A tryptophan on a β-strand, with helix and loop residues nearby, marks the site that an antibody Fv engages on a KTSC domain-containing protein from Agrobacterium.

Target sequence: MKQATWHIGNFAITSYGNGLSYAVVNETDGREFFLQGDDASTWRGQYDAADESSDETALPAFLHQSMSDYATA

Starting antibody: VH: QVQLVQSGAEVKKPGASVKVSCKASGYTFTSTFAHWVRQAPGQGLEWMGYIEPYTGEAKYNEKFKGKATMTSDTSASTAYMELSSLRSDDTAVYYCARARGIGSPAEYYWGQGTTVTVSS VL: DIVMTQSPSTLSASVGDRVTITCKASQSTDDYLAWYQQKPGKAPKLLISQADTLESGVPSRFSGSGSGTEFTLTISSLQPDDFATYFCQQDYGSGFTFGQGTKLEIK

Backbone model:
């Protein structure tokens, strides 16, 4: 299965199967979340919208919010 | 709008070096790898390697290790490729390419190409 | 390393013809296979991603199929603008691997 890992700030993002699922790790504190199926597709659409913003802080802010939304104890 | 603009054509003597630039706009520079692809006259496309701008890490096709050095300047949204010890068979068009949507079904954007001519 | 082999290397055809170009991978690539069109002096243009997904703005006469090791690009009714060189490209492995190209020429 194809796997790609890239970084935005302190986040390491891994895509499996060209976007079938995502693993996201905040390398500073070790928090993480995993998305698959329709949740992965919806999340990636929001990711792309933030990535295309002229505001350099939009994508990092989106990732922090995603961590808050999905990484529950 | 994603746009990749490369530096202009270069004519070099054997033994010289050249540094090609690729300036990106229309997305966060650190969100995609910058790939370099060459095309010798009348020949196909040959992948040379990539650089991840945030980390500064590069991965090279084994054929081009020692020939090519890939770097980036994220403050300028620019990727660079330097070719050293030029020979006549380094004459080619050099493209930068970046995927919109790394880690997903990708739409690839290509720079316009930079022609490097090495004449003896 | 995955080797991509295209056939034919050159294809002569007339406007209105149906043409098919084949790309074979030395190892399975699932559907992580793209097709590009390139005209002289121009950068490659992405036509199809993920084996069969037509890119925005690409005419519907272009289609792709296949998975694993064998893939095809089909042009259902050849137009004058379609005379170009076509490349398959895989990104399943650690880098971009291109086929050697298929030159589509006017008969």
């Amino acid at each position: 299965m194809k796997q790609a890992t890239w970084h935005i700030g302190n986040f390491a993002i891994t895509s499996y199967g060209n976007g079938l699922s995502y693993a996201v790790v905040n390398e500073t504190d070790g928090r993480e979340f995993f998305l698959q199926g329709d949740d992965a597709s919806t999340w990636r659409g929001q990711y792309d919208a933030a990535d295309e913003s002229s505001d350099e802080t939009a994508l990092p802010a989106f990732l922090h919010q995603s961590m808050s939304d999905y990484a529950t104890a | 709008q994603v746009q990749l603009v490369q530096s202009g054509a270069e004519v070099k003597k054997p033994g010289a070096s050249v540094k090609v630039s690729c300036k990106a706009s229309g997305y966060t520079f650190t969100s995609t790898f910058a790939h370099w692809v060459r095309q010798a006259p009348g020949q196909g496309l040959e992948w040379m390697g990539y650089i991840e701008p945030y980390t500064g890490e590069a991965k090279y096709n084994e054929k081009f290790k020692g020939k090519a050095t890939m770097t980036s300047d994220t403050s300028a949204s620019t990727a660079y490729m330097e070719l050293s010890s030029l020979r006549s068979d380094d004459t080619a068009v050099y493209y930068c390419a970046r995927a919109r949507g790394i880690g997903s079904p990708a739409e690839y954007y290509w720079g316009q190409g930079t022609t490097v001519t090495v004449s003896s | 390393d995955i080797v991509m082999t295209q056939s034919p290397s050159t294809l002569s055809a007339s406007v209105g013809d149906r043409v098919t170009i084949t790309c074979k991978a030395s190892q399975s690539t699932d559907d992580y296979l793209a097709w590009y069109q390139q005209k002289p002096g121009k950068a490659p243009k992405l036509l199809i991603s993920q084996a069969d997904t037509l890119e925005s703005g690409v005419p519907s006469r272009f289609s792709g199929s296949g998975s694993g090791t064998e893939f095809t690009l089909t042009i259902s009714s050849l137009q004058p603008d379609d005379f170009a060189t076509y490349f398959c490209q895989q990104d399943y492995g650690s880098g971009f691997t291109f086929g050697q190209g298929t030159k589509l020429e006017i008969k």

All structures and outcomes here are computed predictions, not measurements. Numbering runs sequentially along each chain, and each variant is compared with the baseline, the best design up to that point.

In the starting model, heavy Phe33 and Ile102 rest against that tryptophan, target Trp6. Heavy CDR-H2 meets target His7, CDR-H1 hydrogen-bonds to target Asp51, and the light chain covers target Lys2 and Asn18.

The first variant carries light Tyr92→Arg, replacing a CDR-L3 tyrosine that only grazes target Met1 and Lys2. Its predicted affinity for the target decreases. No reliable bound structure emerges, so any explanation is tentative, but a positive charge may be unwelcome beside the target's lysine.

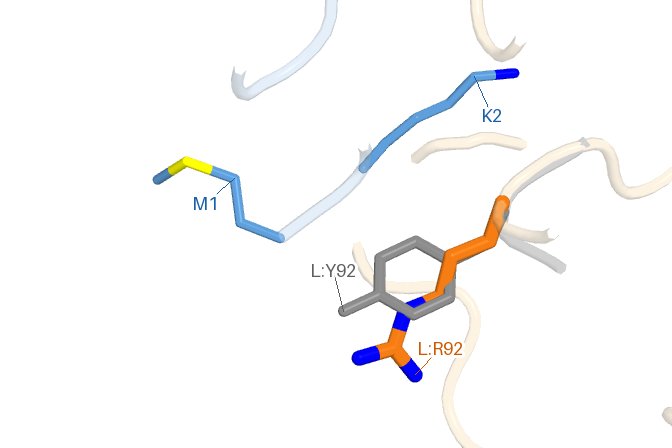
Light Tyr92→Arg is overlaid on the baseline pose, with the old side chain gray, the new one orange, and target Met1 and Lys2 blue. In every panel, a dashed line is a polar contact in that particular model; only those that persist from model to model count as bonds in the text.

Heavy Tyr54→Leu alters a CDR-H2 residue that lies against target His7 and Gly9 and hydrogen-bonds to the glycine's backbone. The change is likely a setback. The leucine cannot be placed with confidence; a wholly nonpolar side chain may suit this partly polar surface poorly.

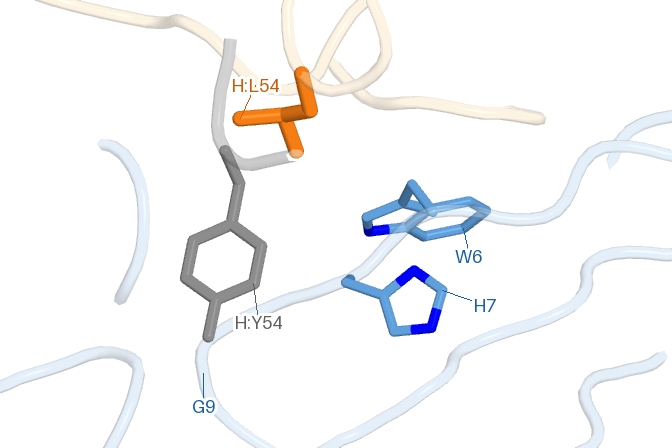
Heavy Tyr54→Leu is shown with target Trp6, His7 and Gly9.

Light Asp91→Thr + Tyr92→Arg pairs the arginine with a change next door in CDR-L3, where the aspartate holds target Lys2 through a salt bridge and a backbone hydrogen bond. Relative to the baseline, this variant is predicted to bind worse. Its structure is uncertain, and because the arginine is unfavorable alone, the threonine's contribution cannot be read.

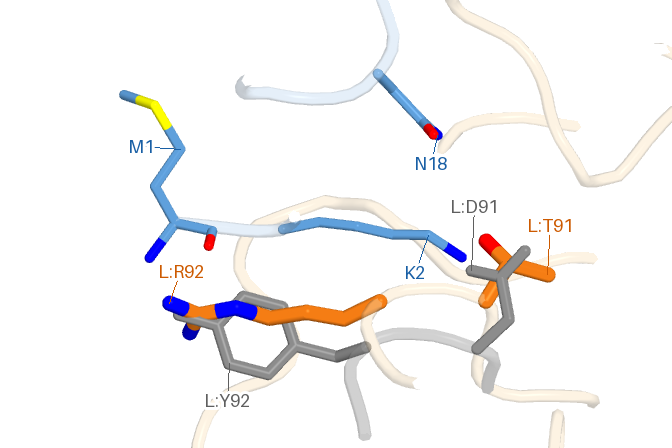
Light Asp91→Thr + Tyr92→Arg is overlaid on the baseline pose beside target Met1, Lys2 and Asn18.

Light Tyr32→Leu + Asp91→Trp replaces the same aspartate and a CDR-L1 tyrosine that leans on target Lys2 and Asn18. The predicted effect on binding is a reduction. Again there is no dependable pose. Altering two partners of the target's lysine may disrupt this patch, but neither change can be blamed individually.

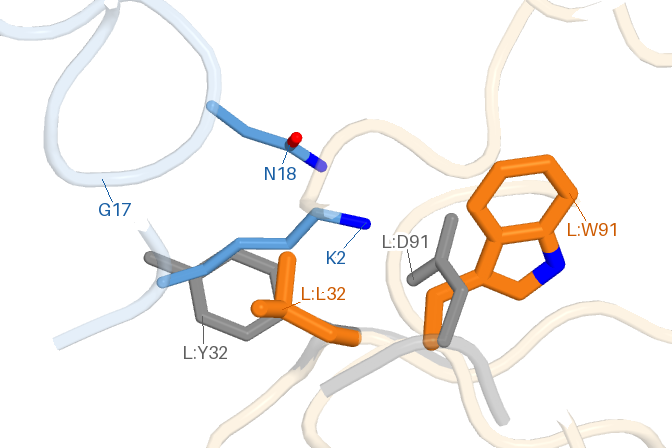
Light Tyr32→Leu + Asp91→Trp is overlaid on the baseline pose near target Lys2, Gly17 and Asn18.

Heavy Ile102→Pro lies in CDR-H3, where isoleucine touches target Trp6 and its backbone hydrogen-bonds to target Arg44. The variant's computed affinity increases, and it becomes the baseline. Proline keeps both contacts, and its ring may hold the loop in a suitable shape. Elsewhere, light Tyr32 and Asp91 reach target Met1, light Tyr92 replaces Asp91 in bonding to target Lys2, and the salt bridges to target Lys2 and Glu52 disappear.

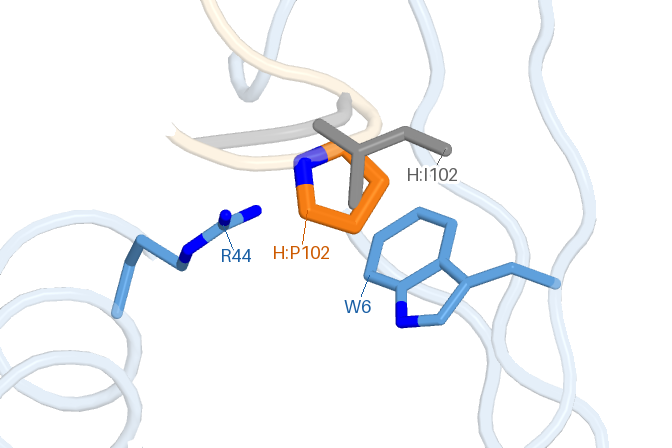
Heavy Ile102→Pro is shown with target Trp6 and Arg44.

Light Thr29→Ile changes a CDR-L1 residue with no consistent target contact. It is likely a wash, and the baseline stands. Isoleucine also stays clear of the target, which probably explains the indifference.

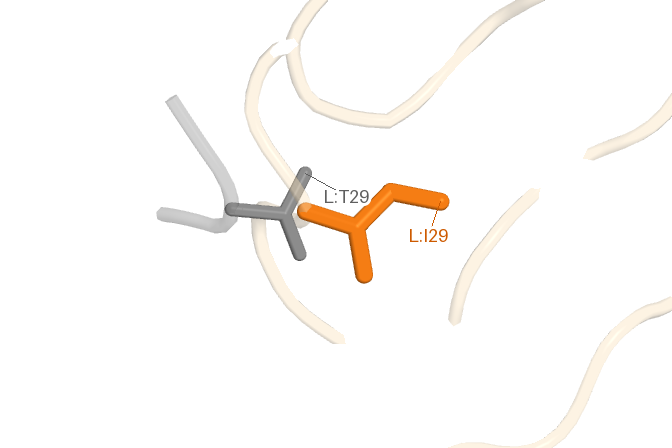
Light Thr29→Ile has no target residue near enough to draw.

Heavy Glu107→Leu removes a charge from CDR-H3, at another position without a lasting target contact. Relative to the baseline, this variant is expected to bind far better, and it is carried forward. Leucine makes no steady contact either. However, heavy Val2, Tyr27 and Thr28 now meet target Glu52, Asp51 and Leu59, respectively, while heavy Pro102 and Gly103 lose backbone hydrogen bonds. Shedding a negative charge may ease the approach to the target's acidic helix or reshape the loop; the contacts do not settle the cause.

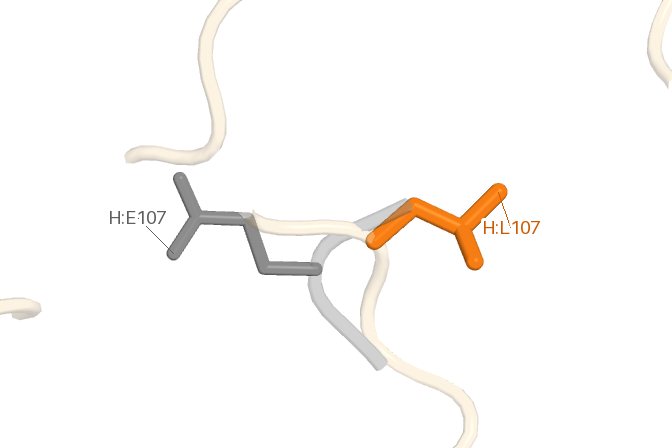
Heavy Glu107→Leu is shown with no target residue in drawing range.

Heavy Tyr54→Glu revisits the tyrosine beside target His7 and Gly9. Its modelled effect on binding is neutral, so tyrosine stays. Glutamate still touches the histidine but lets go of the glycine. The ring and its hydrogen bond thus seem dispensable here. Polarity may explain why glutamate fares better than leucine, although the two enter different baselines.

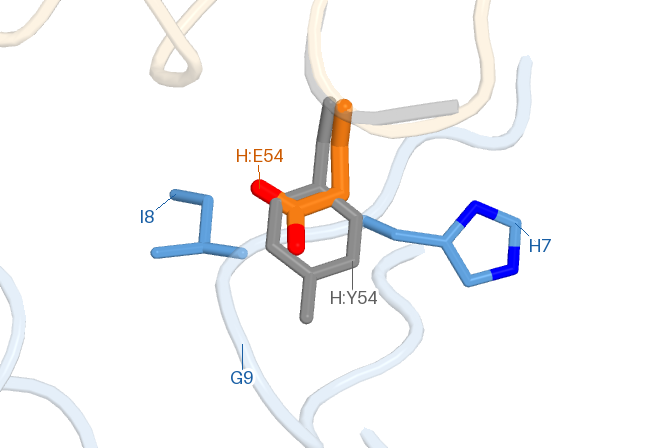
Heavy Tyr54→Glu appears beside target His7, Ile8 and Gly9.

Heavy Gly101→Leu adds a side chain where the CDR-H3 backbone hydrogen-bonds to target Asp48. Predicted affinity falls sharply. Leucine reaches target Asn18, Gly19 and Arg44, but the backbone bond is gone and heavy Pro105 leaves target Asn18. The loop probably needs glycine's small size or flexibility to seat itself, and new contacts do not compensate.

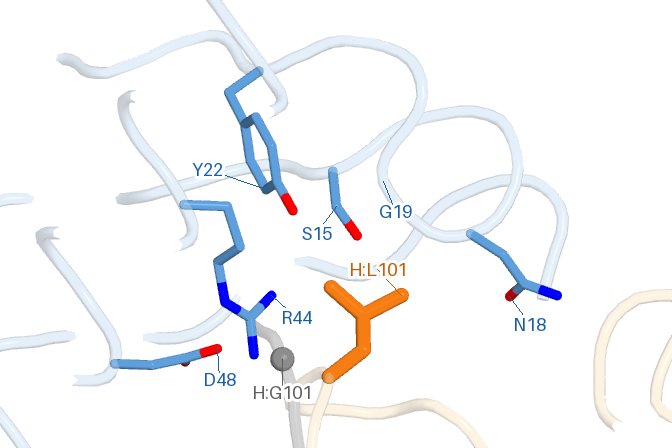
Heavy Gly101→Leu is shown among target Asn18, Gly19, Arg44 and Asp48.

Heavy Ala34→Ile + light Gln50→Asn combines a CDR-H1 position lacking steady target contact with a CDR-L2 glutamine that touches and hydrogen-bonds to target Asn18. The pair is likely an improvement, and both changes enter the baseline. The shorter asparagine retains the hydrogen bond, and isoleucine stays off the target. Light Tyr32 gains packing against target Met1, while heavy Glu52 loses packing against target His7. Better internal filling or a neater amide fit could be responsible, but neither is tested alone.

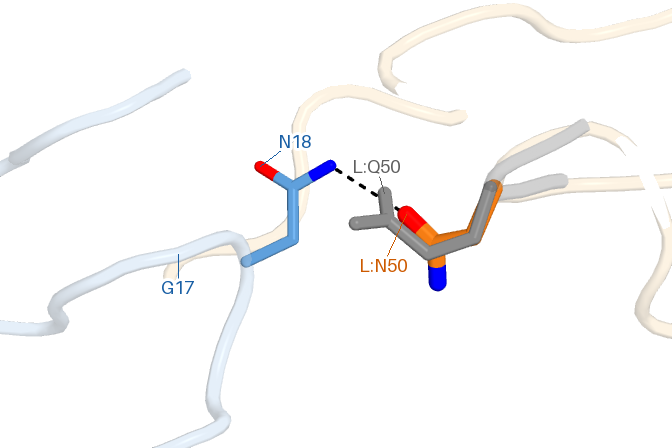
Light Gln50→Asn is shown with target Gly17 and Asn18.

Heavy Pro102→Val replaces a proline now nestled among target Trp6, Tyr22, Arg44 and Tyr47, its backbone bonded to that Tyr22. Relative to the baseline, the variant is predicted to bind far worse. Valine keeps these contacts and adds a backbone bond to target Asp48, so local contacts do not explain the drop. Farther off, heavy Tyr109 gains contact with target Glu52, and heavy Pro105 loses target Asn18. Since proline outperforms both isoleucine and valine, backbone restraint is a plausible reason.

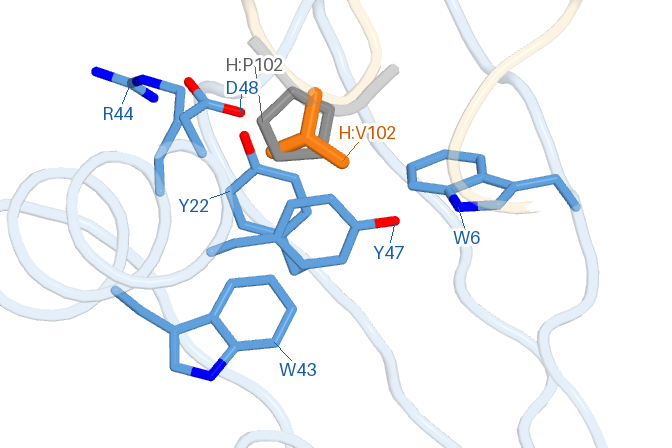
Heavy Pro102→Val appears among target Trp6, Tyr22, Arg44, Tyr47 and Asp48.

Light Tyr32→Lys exchanges a ring that now spans target Met1, Lys2, Gly17 and Asn18. The expected effect is a reduction in binding. Lysine retains only the glycine and asparagine, though light Tyr92 gains a hydrogen bond to target Lys2. A broad, uncharged ring probably covers this surface better than a slender, positive chain.

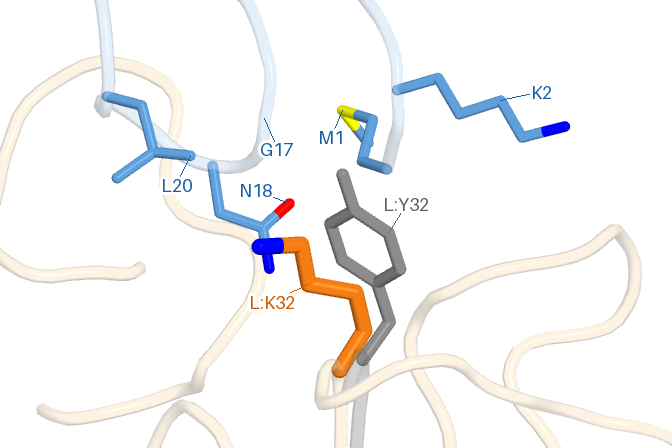
Light Tyr32→Lys is shown with target Met1, Lys2, Gly17 and Asn18.

Heavy Ser31→Ile + Pro105→Met alters two loops. The CDR-H1 serine touches target Tyr47 and Asp51, hydrogen-bonding to the aspartate and, through its backbone, to target Trp6 and Tyr47. The CDR-H3 proline rests on target Met1 and Asn18. Computed affinity decreases greatly. Isoleucine reaches target Ile8 and Leu59 but forfeits the bonds to target Tyr47 and Asp51, while methionine keeps only target Met1. Heavy Val2, Tyr27 and Thr28 also lose helix contacts. A broken polar network, a looser CDR-H3, or both could account for this.

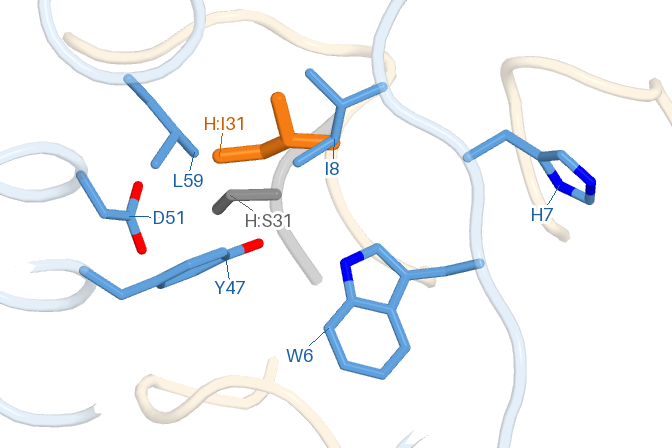
Heavy Ser31→Ile appears with target Trp6, Ile8, Tyr47, Asp51 and Leu59.

Light Asn50→Asp puts a charge on the residue that hydrogen-bonds to target Asn18. It likely makes little difference, and asparagine remains. Aspartate preserves the bond, presumably because its similar shape presents an oxygen in much the same place.

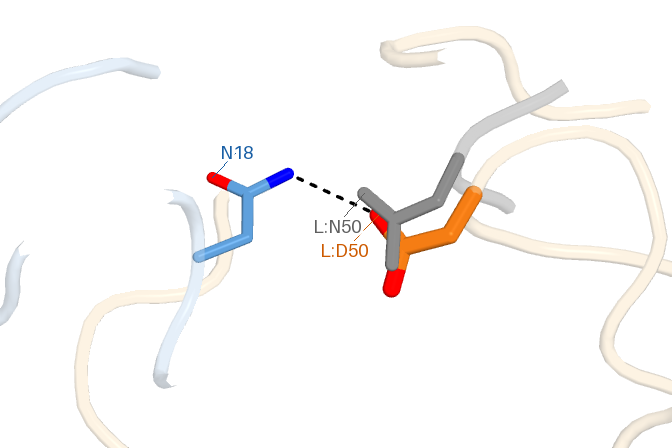
Light Asn50→Asp is shown beside target Asn18.

Heavy Glu52→Asn shortens a CDR-H2 residue that lies against target Trp6 and hydrogen-bonds to both the backbone and side chain of target His7. The predicted effect on binding is a large reduction. Asparagine makes no steady target contact, and heavy Thr28 loses its hold on target Asp51 and Leu59. Glutamate's reach and carboxylate appear to anchor the antibody on this strand.

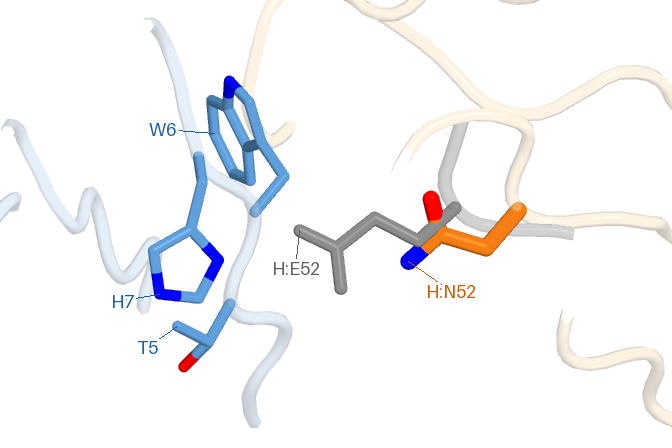
Heavy Glu52→Asn is shown with target Thr5, Trp6 and His7.

The best design overall carries heavy Ala34→Ile + Ile102→Pro + Glu107→Leu + light Gln50→Asn. Its interface is modelled with confidence, and it is predicted to bind far better than the start.

Final antibody: VH: QVQLVQSGAEVKKPGASVKVSCKASGYTFTSTFIHWVRQAPGQGLEWMGYIEPYTGEAKYNEKFKGKATMTSDTSASTAYMELSSLRSDDTAVYYCARARGPGSPALYYWGQGTTVTVSS VL: DIVMTQSPSTLSASVGDRVTITCKASQSTDDYLAWYQQKPGKAPKLLISNADTLESGVPSRFSGSGSGTEFTLTISSLQPDDFATYFCQQDYGSGFTFGQGTKLEIK

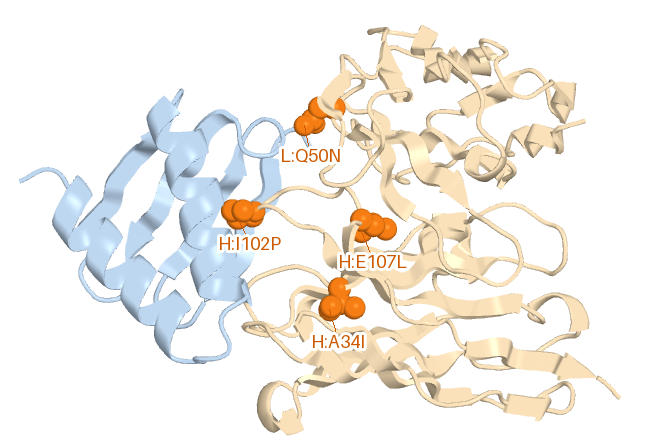
The final complex shows the target in pale blue and the antibody in pale orange, with side chains that differ from the start as orange spheres.

For this target, the predictions favor a compact, restrained CDR-H3: glycine at heavy 101 beside target Asp48, and proline at heavy 102 against target Trp6, Tyr22, Arg44 and Tyr47. They prefer leucine to glutamate at heavy 107, even without direct contact. Target His7 is well served by the long acidic side chain of heavy Glu52, while heavy 54 accepts tyrosine or glutamate. The target's acidic helix is met by hydrogen bonds from heavy Thr28 and Ser31 and salt bridges from heavy Arg98 and Arg100. On the light chain, the predictions favor tyrosines at 32 and 92 and a short hydrogen-bonding residue, asparagine or aspartate, at 50. They disfavor positive charges near target Met1 and Lys2, leucine at heavy 54 or 101, valine at heavy 102, asparagine at heavy 52, and the joint replacement of heavy Ser31 and Pro105 with larger hydrophobic residues.